# Nanobody mutations against a bacterial Nudix hydrolase domain-containing protein

Target, a bacterial Nudix hydrolase domain-containing protein: MFEYSAGGVAMREGSVLLIRTHDAKGRTVWGFPKGKLHAGETAQQAAVREVEEETGWRCRIETELPNSEYWFQRKGQRVKKTVRWFRMTPVELAGETDGEVDEVAWVPIGEALGRLTYDTDRDHLKQASGAGAADAG

Starting nanobody, numbered sequentially: EVQLVESGGGLVQPGGSLRLSCVGSGRFFEYYKVGWYRQAPGQEPEFLARIYRRGRTDYADSVKGRFTISRDLAKSTVYLQMDYLKPEDTAVYYCNAERSQSDDEAWGQGTQVTVSS

The two are predicted to dock like this:
């Protein structure tokens, strides 16, 4: 079984847009906005939509980053999930969030590497920053 | 784990109304977006409506103006009010709950709606 999502790494002058959520046990998770594609949506459309829904920021895509893929179990069935990732630039704060995330923050890139909860998200940040260098250094 | 139970389906005449209920349980259910879908035999499931935690809604064009999704967070319940029902609305109706940041997803068992004179 296959599932497709898209997400965004929005960056501006030395900072990156992060969200804070919680896992099933209530533990804090810092990461990037992402979500499933709706019917008829391209991955680019889904990424822009998900970033705006979760953070309030309307963004413009600059480039696609390497995707991520992993397997998980849902009701005893194996699911292969592919997440397509995009580096983005903010255009404007377009409105309120949909309330799904607990916090939205622009974080200096150097601090963001330590704040992100999962290594895979640290990889996305490094990829978005180019040669692995963070502007905030 | 989030679990969902639909109710409110039945037989109704064309032009009539029904209100479907989707009762959710489980930790953090209030964070989930909840949607209604329907499926007639031999057809692909059709998205109808979705409601987010803060009350934003999305509707498929096919039901816009006739169906209204709403949410009572205190009762952990999402409703689909269906007005001006037509025979082509006949289907099994399912609710779905998902969170963008989680791989968890829940579906209800479905409730039959039959629109016939």
């Amino acid at each position: 079984m296959f599932e497709y999502s898209a997400g965004g790494v929005a960056m501006r002058e030395g900072s990156v847009l992060l969200i804070r959520t919680h896992d099933a046990k209530g533990r804090t998770v810092w990461g990037f906005p992402k979500g499933k594609l709706h019917a008829g949506e391209t991955a680019q459309q889904a990424a822009v939509r998900e970033v705006e829904e979760e953070t309030g920021w309307r963004c413009r895509i600059e480039t696609e980053l390497p995707n991520s893929e992993y397997w998980f179990q849902r009701k005893g069935q194996r699911v292969k999930k592919t997440v397509r990732w995009f580096r983005m630039t903010p255009v404007e704060l377009a409105g309120e969030t949909d309330g799904e995330v607990d916090e939205v923050a622009w974080v200096p890139i150097g601090e963001a590497l330590g704040r992100l909860t999962y290594d895979t998200d640290r990889d996305h940040l490094k990829q978005a920053s180019g040669a692995g260098a963070a502007d905030a250094g | 784990e989030v679990q969902l139970v639909e109710s409110g389906g039945g037989l109704v005449q064309p032009g009539g109304s029904l209100r479907l209920s989707c009762v959710g349980s489980g930790r953090f259910f209030e964070y989930y977006k909840v949607g209604w879908y329907r499926q007639a035999p031999g057809q692909e499931p059709e998205f109808l409506a979705r409601i987010y935690r803060r009350g934003r809604t999305d509707y498929a064009d096919s039901v816009k103006g006739r169906f209204t999704i709403s949410r009572d967070l205190a009762k952990s319940t999402v409703y689909l009010q269906m007005d001006y029902l037509k025979p082509e609305d006949t289907a099994v109706y399912y609710c779905n709950a998902e969170r963008s940041q989680s791989d968890d997803e829940a579906w209800g068992q479905g409730t039959q709606v039959t629109v016939s004179s």

Every structure and binding outcome here was computed, not measured.

## CDR contacts around target His22, His38 and Glu100

The first variant was p.Tyr31His/p.Gln101Val. CDR1 Tyr31 lay against target His22 and hydrogen-bonded to Asp102, while CDR3 Gln101 touched target Ile19 and Thr21 and bonded to Glu54. The pair was predicted to diminish binding, so the starting design remained the current lead. Both replacements kept their packing but lost the bonds to those acids, suggesting that packing alone was not enough.

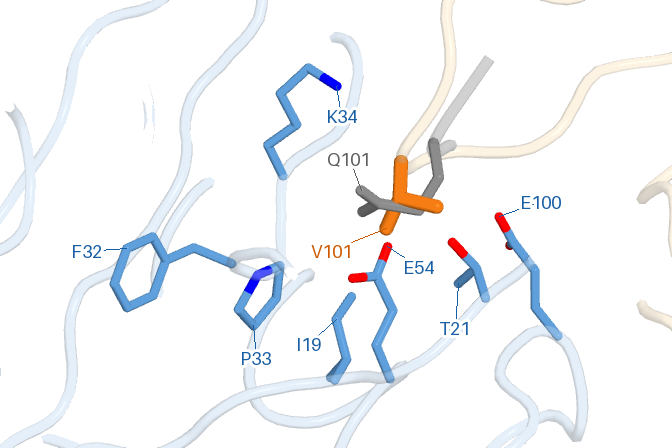
p.Gln101Val near target Ile19, Thr21 and Glu54, with the old side chain gray, the new one orange and target residues blue. Dashes in these pictures mark polar contacts in a single prediction; the discussion ignores those that don't recur across predictions.

Next, p.Arg50Asn/p.Arg56His changed CDR2, where Arg50 hydrogen-bonded to target His38 and Arg56 formed a salt bridge with Glu53 on a target helix. Predicted binding diminished sharply. Asn50 only grazed His38, and His56 made no lasting contact. The shorter, largely neutral side chains probably lacked both the reach and the charge for this acidic surface.

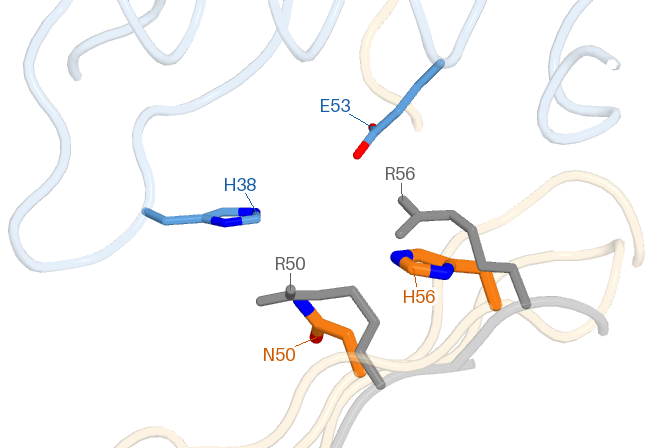
p.Arg50Asn and p.Arg56His with target His38 and Glu53.

In p.Phe28Trp/p.Arg54Pro, the original CDR1 Phe28 rested on target His22 and Gly26, and CDR2 Arg54 bonded to target Thr97 and, backbone to backbone, Asp98. This variant was predicted to diminish binding. Trp28 kept its packing and added a bond to the target Ala24 backbone, but Pro54 lost the arginine's hydrogen bonds. Proline has no backbone NH to donate, which may have outweighed any gain.

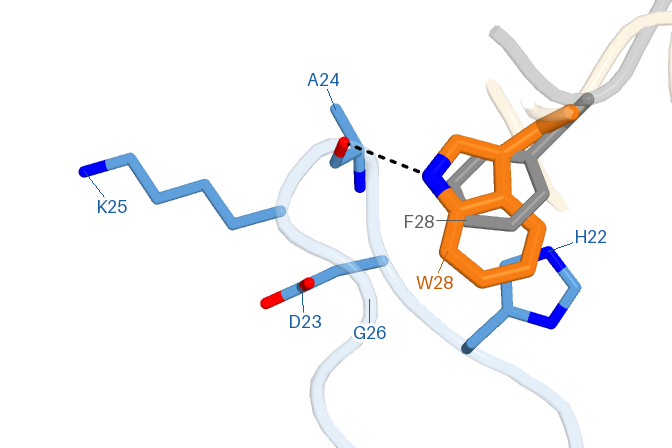
p.Phe28Trp beside target His22, Ala24 and Gly26.

The variant p.Ser100Asn/p.Asp103Asn altered CDR3. Ser100 hydrogen-bonded to target Glu50, Glu54 and Glu100, while Asp103 bonded to target Tyr70 and formed a salt bridge with Lys81. Binding was predicted to diminish. Asn100 kept the serine's bonds and added packing, but Asn103 held Lys81 by only a neutral hydrogen bond, and binder Lys33 lost its bridge to target Glu100. Weaker charge pairing was a plausible cause.

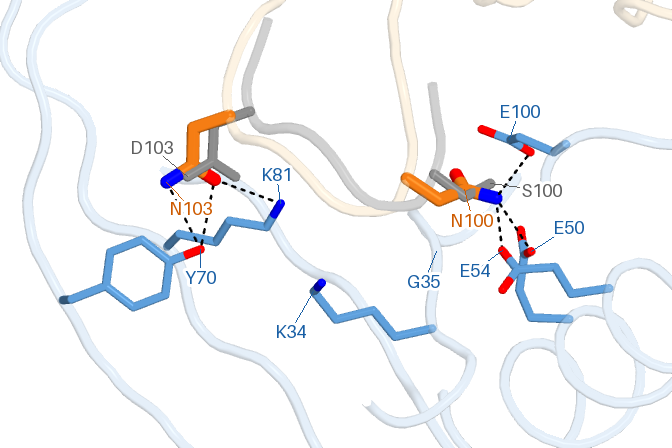
p.Ser100Asn and p.Asp103Asn among target Glu50, Glu54, Tyr70, Lys81 and Glu100.

With p.Ser100Thr/p.Glu105Trp, the same serine changed along with CDR3 Glu105, which formed salt bridges with target Lys36 and Arg74. The pair was predicted to diminish binding greatly. No reliable bound arrangement emerged, so contacts could not explain the result, although tryptophan cannot replace an acid between basic residues.

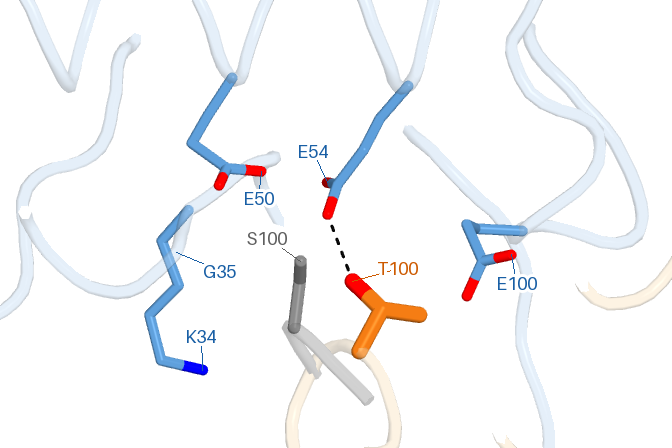
p.Ser100Thr near target Glu50, Glu54 and Glu100.

Back in CDR1, p.Arg27Gln/p.Tyr31Leu replaced an arginine that only brushed the target's Ala24–Gly26 turn and the tyrosine that bonded to Asp102. Modelled binding diminished steeply. Gln27 remained peripheral, while Leu31 touched His22 but could not hydrogen-bond to Asp102. As with histidine, this hinted that the tyrosine hydroxyl mattered.

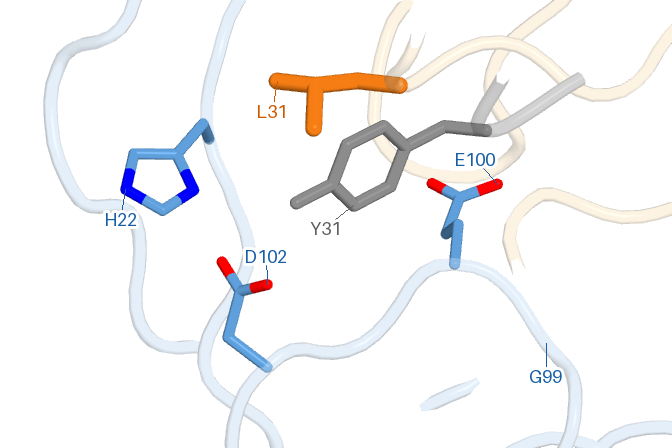
p.Tyr31Leu with target His22 and Asp102.

The variant p.Arg27His/p.Arg53Asn changed that peripheral arginine together with CDR2 Arg53, which lay against target Gly99 and bonded to its backbone. It was predicted to diminish binding. His27 had no persistent contact and Asn53 preserved the Gly99 interactions, so contacts explained little. Losing positive charge against an acidic target may have contributed.

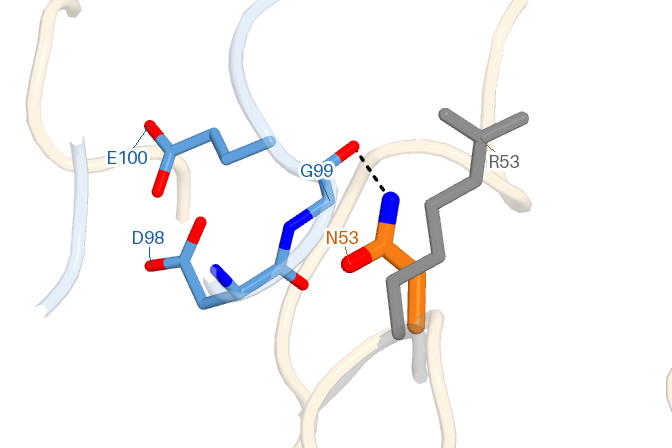
p.Arg53Asn beside target Asp98, Gly99 and Glu100.

## Charged patches on the target's helix, loops and strands

In p.Arg50Trp/p.Tyr52Phe, the binder gave up the arginine bonded to target His38 and a CDR2 tyrosine that touched target Asp98 and bonded to Glu53. The prediction was diminished binding. Trp50 still leaned on His38, without the hydrogen bond, and Phe52 retained only Asp98. Binder Lys33 also lost its bridge to target Glu100. Aromatic bulk apparently did not make up for these losses.

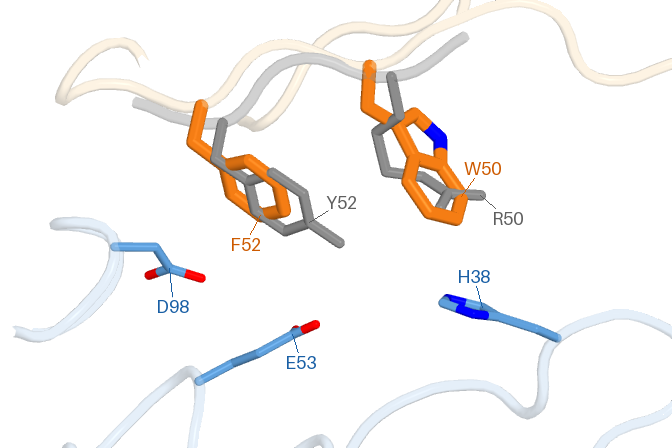
p.Arg50Trp and p.Tyr52Phe with target His38, Glu53 and Asp98.

Then came p.Lys33Gly/p.Glu105Trp. CDR1 Lys33 paired with target Glu50 and Glu100, and Glu105 with target Lys36 and Arg74. Binding was predicted to diminish drastically, and the complex could not be modelled with confidence. Both variants containing Trp105 ended this way, which cast suspicion on it, though it was never tested alone.

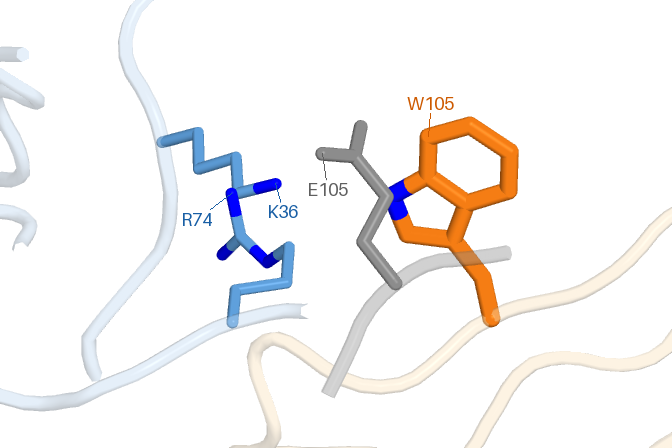
p.Glu105Trp beside target Lys36 and Arg74.

The variant p.Arg50Asp/p.Arg53Tyr removed the CDR2 arginines that bonded to target His38 and Gly99. It too was predicted to diminish binding greatly. Asp50 made no stable contact, Tyr53 merely skimmed target Asp98 and Gly99, and binder Tyr31 lost His22 and Asp102. Making CDR2 more negative near so many target acids probably unsettled the wider interface.

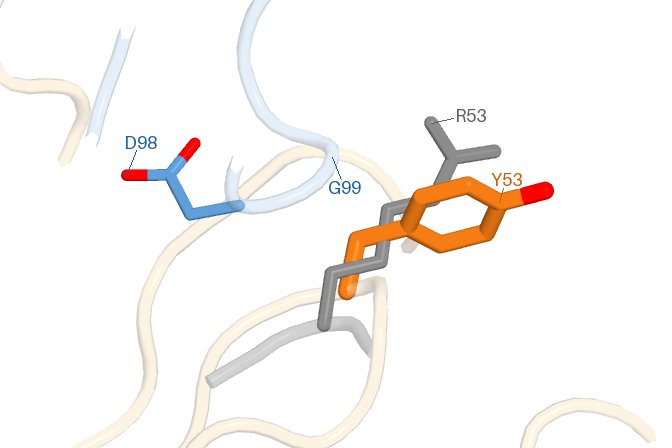
p.Arg53Tyr near target Asp98 and Gly99.

In p.Tyr31Trp/p.Asp103His, the residues replaced were the binder's partners for target Asp102 and Lys81, with Asp103 also touching Tyr70, Phe72 and Arg74. Predicted binding diminished severely. Without a trustworthy model of the complex, the cause remained uncertain, but a larger ring at 31 and the missing negative charge at 103 were both candidates.

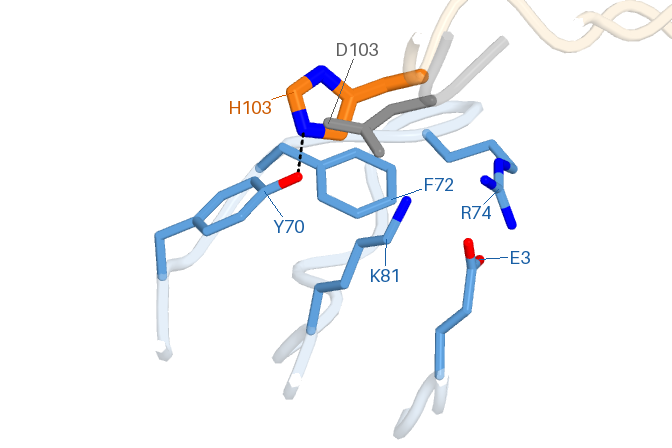
p.Asp103His among target Tyr70, Phe72, Arg74 and Lys81.

## Around the target's Lys34–Lys36 strand and Glu96–Val101 loop

The variant p.Tyr52Leu/p.Ser100Asp replaced the tyrosine bonded to target Glu53 and the serine bonded to Glu50, Glu54 and Glu100. It was predicted to boost binding and became the current lead. Leu52 stayed against target Glu53 and Asp98 without a hydrogen bond. Asp100 nestled against target Gly35 and bonded to the Lys36 backbone, while its own backbone bonded to target Lys34 and Glu100.

An acid so close to target Glu50 and Glu100 would normally look unfavorable. The new strand contacts may have compensated, along with binder Lys33, which traded its bridge with target Glu100 for one with Glu53. Neither mutation could be credited alone.

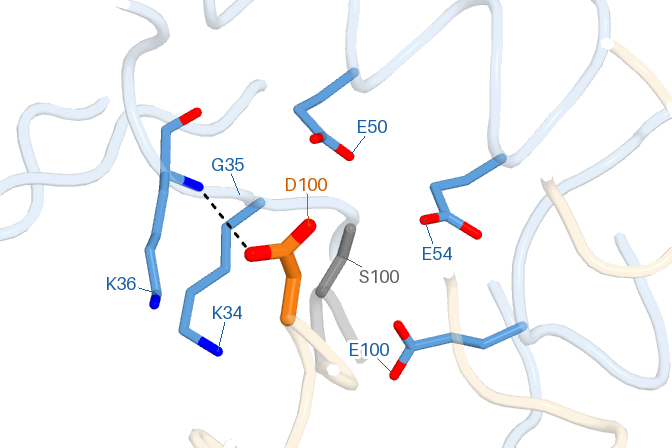
p.Ser100Asp near target Lys34, Gly35, Lys36, Glu50 and Glu100.

On this background, p.Tyr31Val/p.Arg50Gly shortened Tyr31, which now touched target Glu100 as well as His22 and Asp102, and removed the arginine at target His38. The pair was predicted to diminish binding substantially. Val31 scarcely reached Glu100, Gly50 made no consistent contact, and binder Phe28 lost its hold on His22 and Gly26. Small residues seemed unable to span either gap.

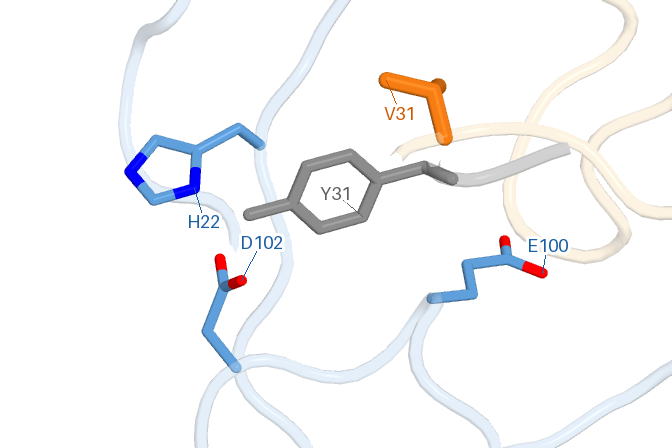
p.Tyr31Val with target His22, Glu100 and Asp102.

Next was p.Gly55Tyr/p.Ser102Asn. CDR2 Gly55 offered only a backbone bond to target Asp98, and CDR3 Ser102 lightly touched target Lys34 and Glu100. Binding was predicted to get a boost, making this the current lead. Tyr55 kept the backbone bond, lay against Asp98 and added a hydrogen bond to the target Glu96 backbone. Asn102 remained marginal, while binder Asp103 gained a salt bridge with target Lys34. The tyrosine's added grip was the more obvious explanation, though it was not isolated.

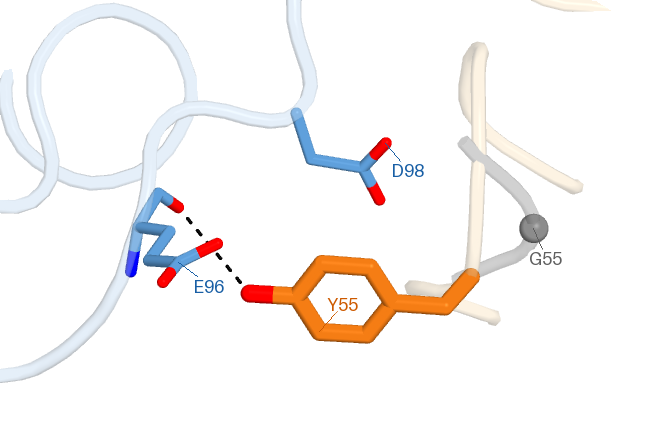
p.Gly55Tyr beside target Glu96 and Asp98.

The variant p.Leu52Thr/p.Asp100Ser changed the leucine resting on target Glu53 and Asp98 and the aspartate lying along Lys34–Lys36. It was predicted to diminish binding and was not carried forward. Thr52 lost Glu53, while the restored serine bonded only to target Glu100 and gave up the strand. This supported the value of the Leu52 and Asp100 pair without separating their contributions.

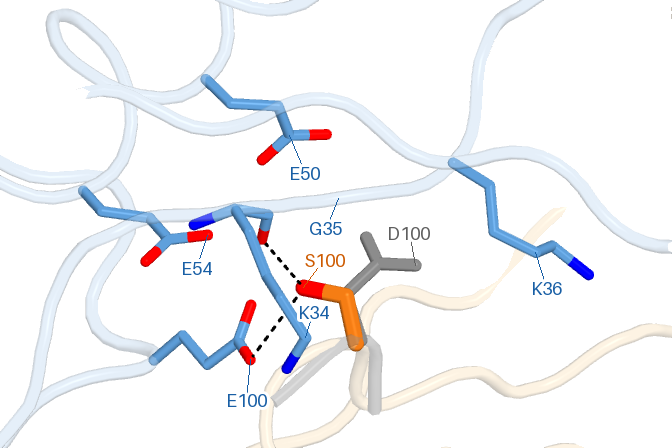
p.Asp100Ser near target Lys34, Gly35, Lys36 and Glu100.

## What the target favors across the interface

The best design carried p.Tyr52Leu/p.Gly55Tyr/p.Ser100Asp/p.Ser102Asn. It had a confidently modelled interface and was predicted to bind far better than the start.

Its sequence: EVQLVESGGGLVQPGGSLRLSCVGSGRFFEYYKVGWYRQAPGQEPEFLARILRRYRTDYADSVKGRFTISRDLAKSTVYLQMDYLKPEDTAVYYCNAERDQNDDEAWGQGTQVTVSS

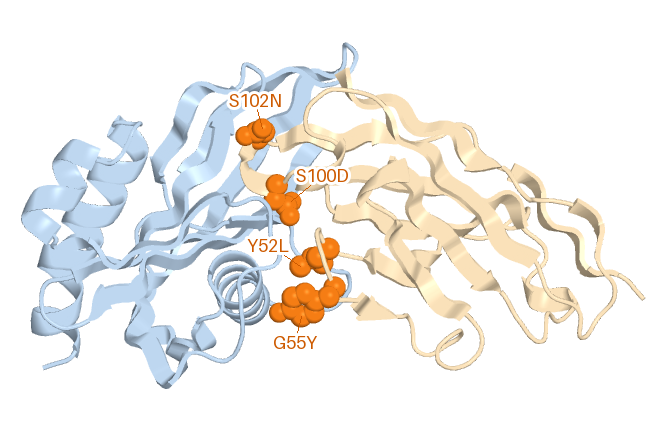
The whole final complex, with the target pale blue, the binder pale orange and side chains that differ from the start as orange spheres.

Because mutations came in pairs, the preferences at individual positions are inferences. In CDR1, the predictions favored Phe28 and Tyr31 against target His22, with the tyrosine hydroxyl reaching Asp102. They also favored a positive Lys33 facing the target helix at Glu50, Glu53 and Glu54.

In CDR2, they favored a long hydrogen-bond donor, Arg50, at target His38 and an aliphatic Leu52 against Glu53 and Asp98. Arg53, Arg54, Tyr55 and Arg56 held the target's Glu96–Val101 loop, largely through hydrogen bonds involving backbone atoms.

In CDR3, they favored Asp100 and a polar Gln101 along the target's Lys34–Lys36 strand. Acids suited the target's basic residues, with Asp103 facing Lys34 and Lys81, and Glu105 facing Lys36 and Arg74.

The predictions argued against removing those acids, stripping positive charge from Lys33 or CDR2, placing proline at 54, or replacing Tyr31 or Arg50 with side chains that lose their hydrogen bonds.